Mutating a minibinder against the protease Prp

The target is the ribosomal processing cysteine protease Prp from Bacillota.

Target sequence: MISVTFFRKENEIDEITVSGHAGYADQGEDIICAAVSVLTISILNGLTEIVGRKDLCEVVKDGYTNFTVPKSSSELQNIKTETLLATYQLGIQGIKEAYGDYLKINEVKK

Starting binder sequence: SNSAKAIFEAYVERAKKIAKKWVKEGLKKAVDSTVDELKKREGSEDKIKELLEWAEEWLKSSDEVWDGPPEKVIKETIKAEQ

The predicted pose of the binder on its target:
């Protein structure tokens, strides 16, 4: 089981947690873990390398990833950030629609 | 073993294809939604242009992003126990 949690402050995503374990023998769950992991790292790379969010805070442990996205003073940078985070959420929702038994999505208001 | 590594790398490549599809579809929807919100604001046309140009460049470079360092994915999916 993979869990993805979106934290919202003032209706904007400012923190995401991905938790669960890869490496299960169940091939369906292994594929979902890999897809979520690749999607997560690709969005993080897009934020850091393409948007230029070097201020992104990331915690990575065994079976756990958390990242926090502070507000930028650049409105355009915030718009690009919010667009990528919405892209990530839509991608996670698409994976859940296709493989729902292995992925749980949580929403939390701060 | 070499066989286990080859199997894992095949899973990573399948996962890349799945993730690329969802990113492309998600980005198009997210950009459209963001543009719709920006249109509600006065003086937003330059921001809309910048967003659309950035999104096109991001899509063009997405293969480079996906072909970047897969080591984080490999380490998190198969832990090389040390």
């Amino acid at each position: 089981m993979i869990s993805v949690t979106f934290f919202r402050k003032e209706n904007e995503i400012d923190e995401i947690t991905v938790s669960g374990h890869a490496g299960y023998a169940d091939q369906g769950e292994d594929i979902i873990c890999a897809a979520v992991s690749v999607l997560t790292i690709s969005i993080l790379n897009g934020l850091t390398e393409i948007v230029g969010r070097k201020d992104l805070c990331e915690v990575v442990k065994d079976g756990y990833t958390n990242f926090t996205v502070p507000k930028s003073s650049s409105e355009l940078q915030n718009i690009k950030t919010e667009t990528l985070l919405a892209t990530y959420q839509l991608g996670i929702q698409g994976i859940k629609e296709a493989y729902g038994d292995y992925l749980k999505i949580n929403e939390v208001k701060k | 073993s070499n066989s286990a590594k080859a199997i894992f790398e095949a899973y990573v490549e399948r996962a890349k294809k799945i993730a690329k599809k969802w990113v492309k579809e998600g980005l198009k929807k997210a950009v459209d939604s963001t543009v719709d919100e920006l249109k509600k604001r006065e003086g937003s046309e330059d921001k809309i242009k910048e967003l659309l140009e950035w999104a096109e460049e991001w899509l063009k470079s997405s293969d480079e992003v996906w072909d970047g360092p897969p080591e984080k994915v490999i380490k998190e999916t198969i832990k090389a126990e040390q």

All structures here are computed, and each mutation's effect is inferred from those predictions rather than measured.

Is E50->P in the starting binder bad news for binding? No, good news: predicted binding rises. The start has no reliable placement on the target, whereas the variant rests P50, in its second helix, against target L76. Shedding a charge beside that leucine may help. This variant becomes the template, the best design so far and the basis for the next trial.

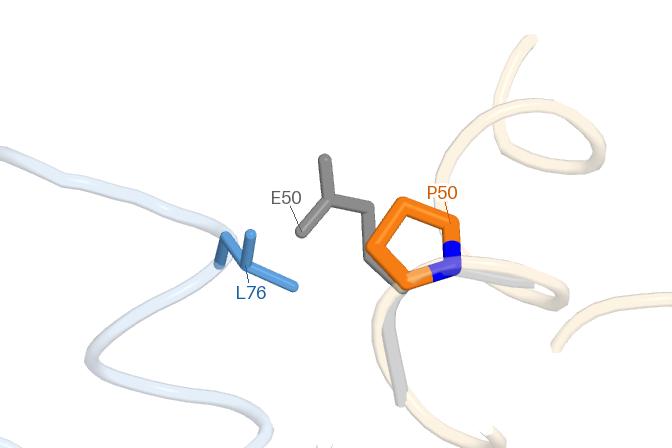
E50->P beside target L76, with the old side chain gray, the new one orange and the target blue. In every panel, a dashed line is a polar contact in that particular model; the text counts only contacts that most of the models share.

Is the variant with L27->I and K79->Y a stronger binder? No, it is predicted to be weaker. In the template, first-helix L27 grazes target T83 and T87, and second-helix K79 has no lasting contact. The variant cannot be placed reliably, so no new contacts explain the loss. The template stays.

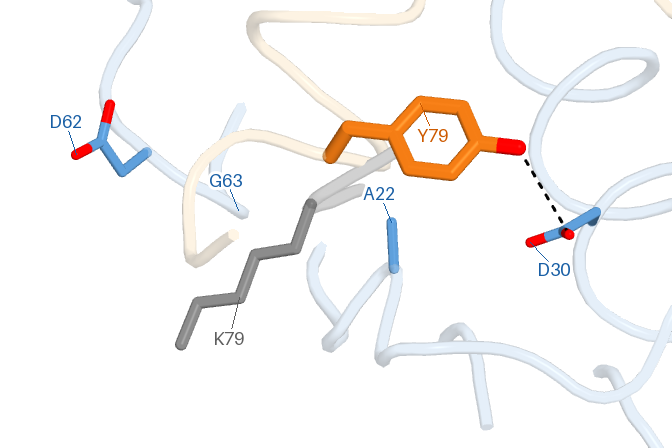
K79->Y with target A22, D30, D62 and G63.

Is binding diminished by A15->V with T77->I? Yes, modelled binding falls, and both mutations are dropped. First-helix A15 sits against target A34 and A35, while second-helix T77 only brushes target S37. The variant has no dependable binding position. Branched valine may be too bulky where alanine fits closely, though this trial does not separate the mutations.

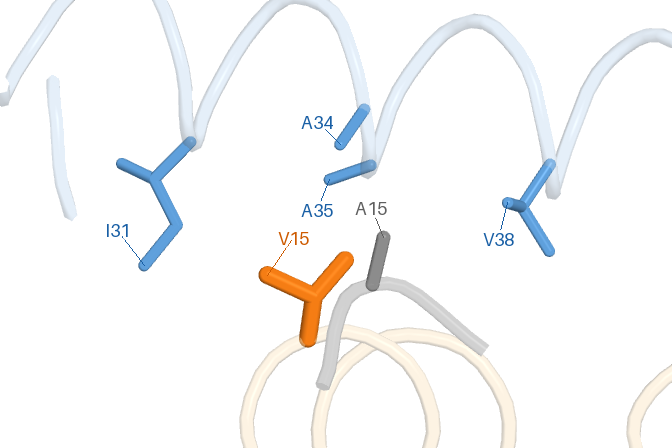
A15->V with target I31, A34, A35 and V38.

Is it fair to say that W54->F with W58->F outperforms the template? Yes, by a large predicted margin. Both lie in the second helix. Position 54 keeps target V51, K80 and L84 and trades T83 for I50. Position 58 keeps target L84 and moves from I43 and I50 to S42 and G46. Elsewhere, binder Y11 gains a hydrogen bond to the backbone of target D30 and contact with A34, and binder K47 reaches target L76. The smaller aromatic rings may let the helix settle better on this mostly nonpolar surface. Both enter the template.

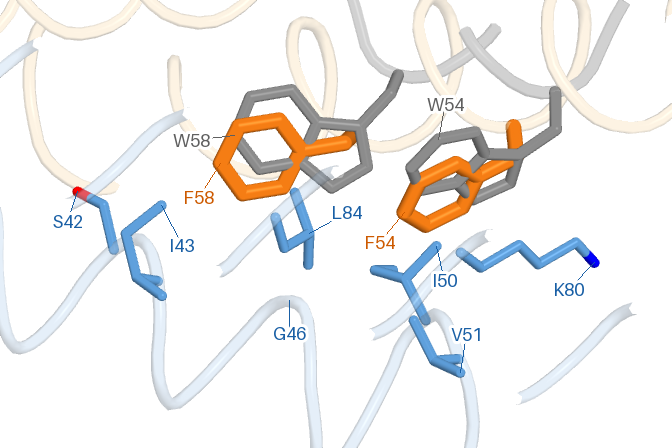
W54->F and W58->F with target S42, I43, G46, I50, V51, K80 and L84.

How does the variant with L27->M and F58->L bind compared with the template? Far more weakly, the prediction says. M27 lies against target T87, which leucine only grazed. L58 touches target I50 and L84 but gives up the ring's contacts with S42 and G46. Binder V65 gains target I50, but binder I18 leaves target Y99, and binder E81 nears the like charge of target D30. Losing the broad, flat ring is a plausible cause, though it is not tested alone. Neither mutation is kept.

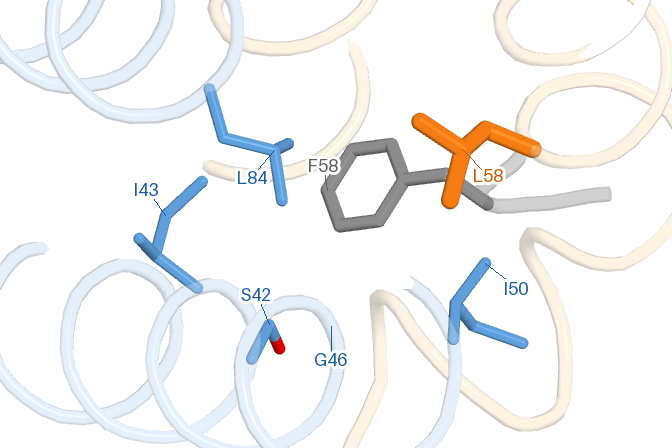
F58->L with target S42, I43, G46, I50 and L84.

If Y11->A and E53->D are made, is the binder stronger or weaker? Neither: predicted binding is comparable, and the template stands. First-helix Y11 contacts target D30, I31 and A34, while alanine merely brushes I31 and loses the hydrogen bond. Second-helix position 53 has no steady partner either way. Despite its contacts, the tyrosine appears dispensable.

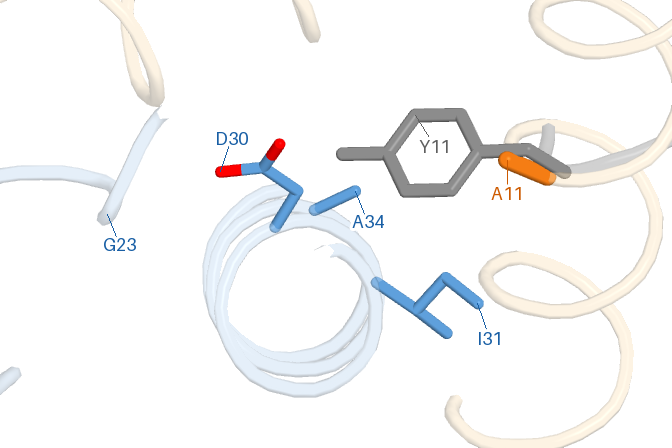
Y11->A with target G23, D30, I31 and A34.

Do F8->M and I18->K, both in the first helix, spell trouble? Yes, predicted binding suffers, so they are set aside. I18 nestles against target A35 and Y99, whereas lysine only skims Y99. M8 lightly touches target D30, where F8 had no stable contact. The binder shifts, its Y11 losing the hydrogen bond and target A34, and its A19 losing target L39. A charge at position 18 probably suits that nonpolar patch poorly.

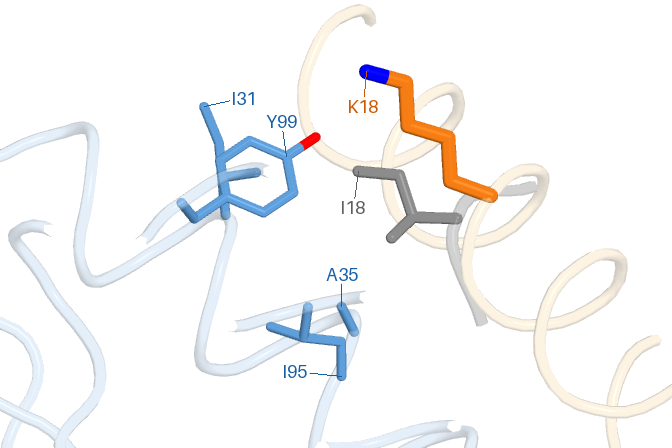
I18->K with target I31, A35, I95 and Y99.

Do L51->P and Q82->M make a stronger binder? No, a far weaker one is predicted, and the template is unchanged. Second-helix L51 lies against target I79 and T83, while terminal Q82 has no steady contact. The variant lacks a reliable placement. Proline may both remove the leucine's packing and distort the helix, since it cannot donate a backbone hydrogen bond, although it is tolerated next door at position 50.

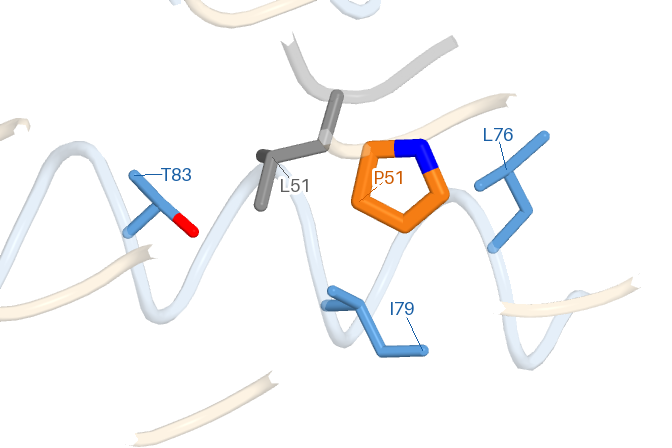
L51->P with target L76, I79 and T83.

Is binding diminished in the variant with Y11->K and W22->A? No, it is predicted to be enhanced. K11 still touches target D30 and I31, leaves A34, and replaces the backbone hydrogen bond with a salt bridge to D30. First-helix A22 keeps the tryptophan's contacts with target G91 and I95 but not G94. The binder shifts: its I74 gains target A34 and V38, its T77 gains target C33, and its A19 leaves target L39. Charge pairing, reduced bulk or both could be responsible. Both mutations join the template.

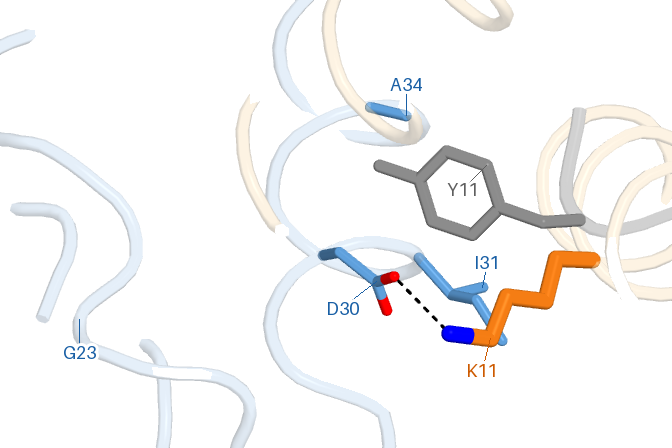
Y11->K with target G23, D30, I31 and A34.

Can the variant with P70->G and T77->I be said to outperform the template? It can: computed binding improves, and both second-helix mutations are carried forward. G70 has less contact with target V38 than proline had, and I77 covers target C33 and A34 as threonine did. Binder S61 gains target I50 as binder F58 loses it, and binder V65 gains target S42 and N45. The benefit may come from reseating the helix, with neither mutation creditable alone.

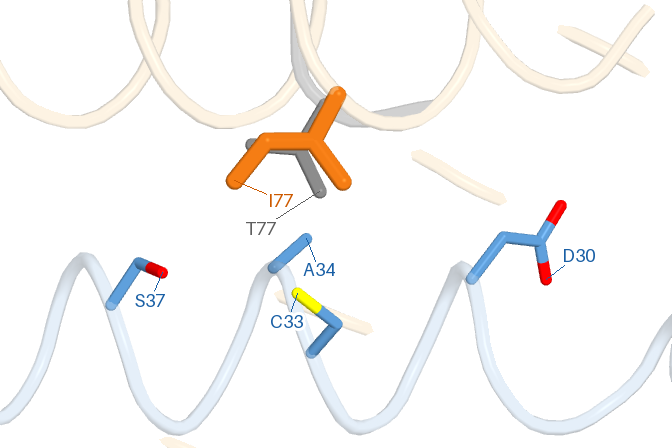
T77->I with target D30, C33, A34 and S37.

How does binding with P50->F and V65->Q compare with the template's? It is predicted to be much the same, so neither is adopted. F50 meets target L76 as proline does, while second-helix Q65 loosens valine's contact with target S42 and N45. Gains elsewhere, such as binder F58 on target I43 and I50, may offset losses such as binder V23 on target L39.

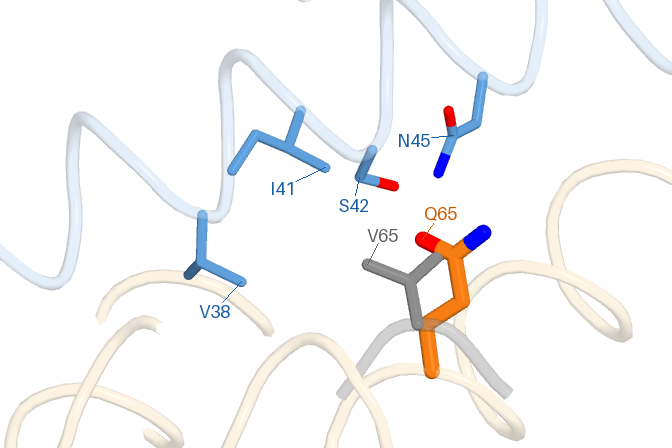
V65->Q with target V38, I41, S42 and N45.

Would L27->S with P50->Q give a stronger or weaker binder? Neither, by prediction, and the template remains. Serine grazes target T87 just as leucine does, and glutamine retains target L76, although binder K47 loses target L76 and I79. Since proline, phenylalanine and glutamine all serve at position 50, the first trial's gain may owe more to removing glutamate than to adding proline.

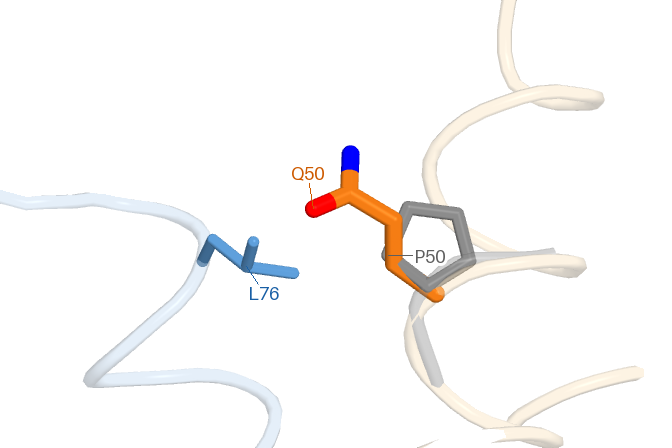
P50->Q beside target L76.

Is E81->A bad news for binding? No, the predicted effect is neutral, and the template keeps glutamate. At the end of the second helix, E81 touches target Y24 and the similarly charged D30. Alanine removes that apparent repulsion but also loses target Y24, so the effects may cancel, or both may be small.

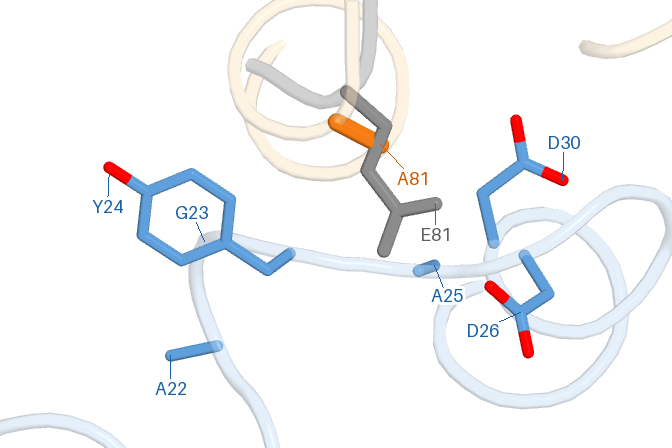
E81->A with nearby target residues including Y24, D26 and D30.

Is the I77->Q variant a stronger binder? No, it is expected to bind about as well, and isoleucine stays. Glutamine lies against the same target residues, C33 and A34. This position apparently does not need a strongly hydrophobic side chain, which cautions against crediting the earlier gain to isoleucine's greasiness.

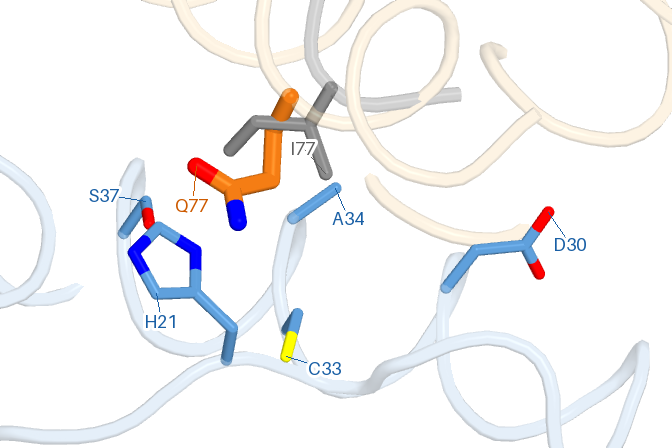
I77->Q with target H21, D30, C33, A34 and S37.

Does S61->E diminish binding? No, predicted binding is undiminished, though no better, so serine stays. Second-helix S61 hydrogen bonds to target N45 and touches I50. Glutamate keeps only the latter contact, while binder F58 regains target I50. The hydrogen bond does not seem essential.

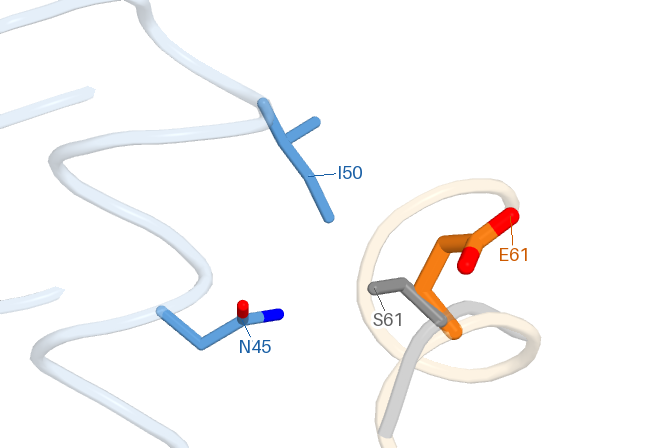
S61->E with target N45 and I50.

Is it accurate to say that V23->L with A30->R outperforms the template? No, modelled performance is on par, and neither first-helix mutation is kept. L23 adds target I43 to valine's contact with L39. R30 keeps target A86 and trades T87 for T83. Binder K29 and F54 gain target L90 and T83 respectively, but binder T34 loses its hydrogen bond to T83. The extra packing brings no evident net benefit.

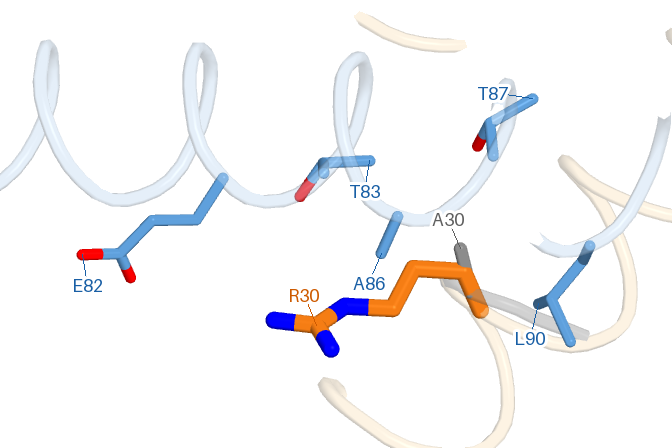
A30->R with target E82, T83, A86, T87 and L90.

The best design overall is the template from the tenth trial, predicted to bind far better than the start and with a confidently modelled interface. It carries Y11->K, W22->A, E50->P, W54->F, W58->F, P70->G and T77->I.

Final binder sequence: SNSAKAIFEAKVERAKKIAKKAVKEGLKKAVDSTVDELKKREGSEDKIKPLLEFAEEFLKSSDEVWDGPGEKVIKEIIKAEQ

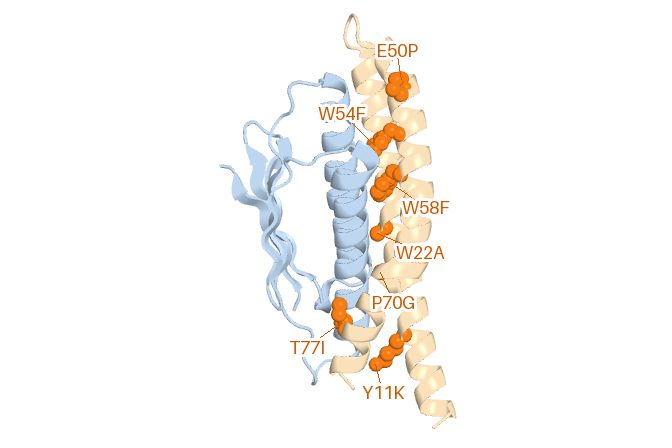
The final complex, with the target pale blue, the binder pale orange and side chains that differ from the start as orange spheres.

Against Prp, the predictions favor two helices with closely fitted nonpolar faces. On the binder's second helix, they favor phenylalanines over tryptophans at 54 and 58, facing target G46, I50, V51 and L84, and leucine at 51 by target T83. On the first, they favor a small residue at 15 against target A34 and A35, and a hydrophobic one at 18 against target I95 and Y99. Lysine at 11, paired with target D30, is favored together with alanine at 22, as is glycine at 70 together with isoleucine at 77. Binder R41 and K47 form modelled salt bridges with target E75, though no trial tests them.

Binder positions 23, 30, 61, 65, 77 and 81 show some tolerance, and 50 accepts varied uncharged residues. The predictions argue against glutamate at 50 and, less certainly because each comes with a second mutation, against valine at 15, lysine at 18, proline at 51 and leucine at 58.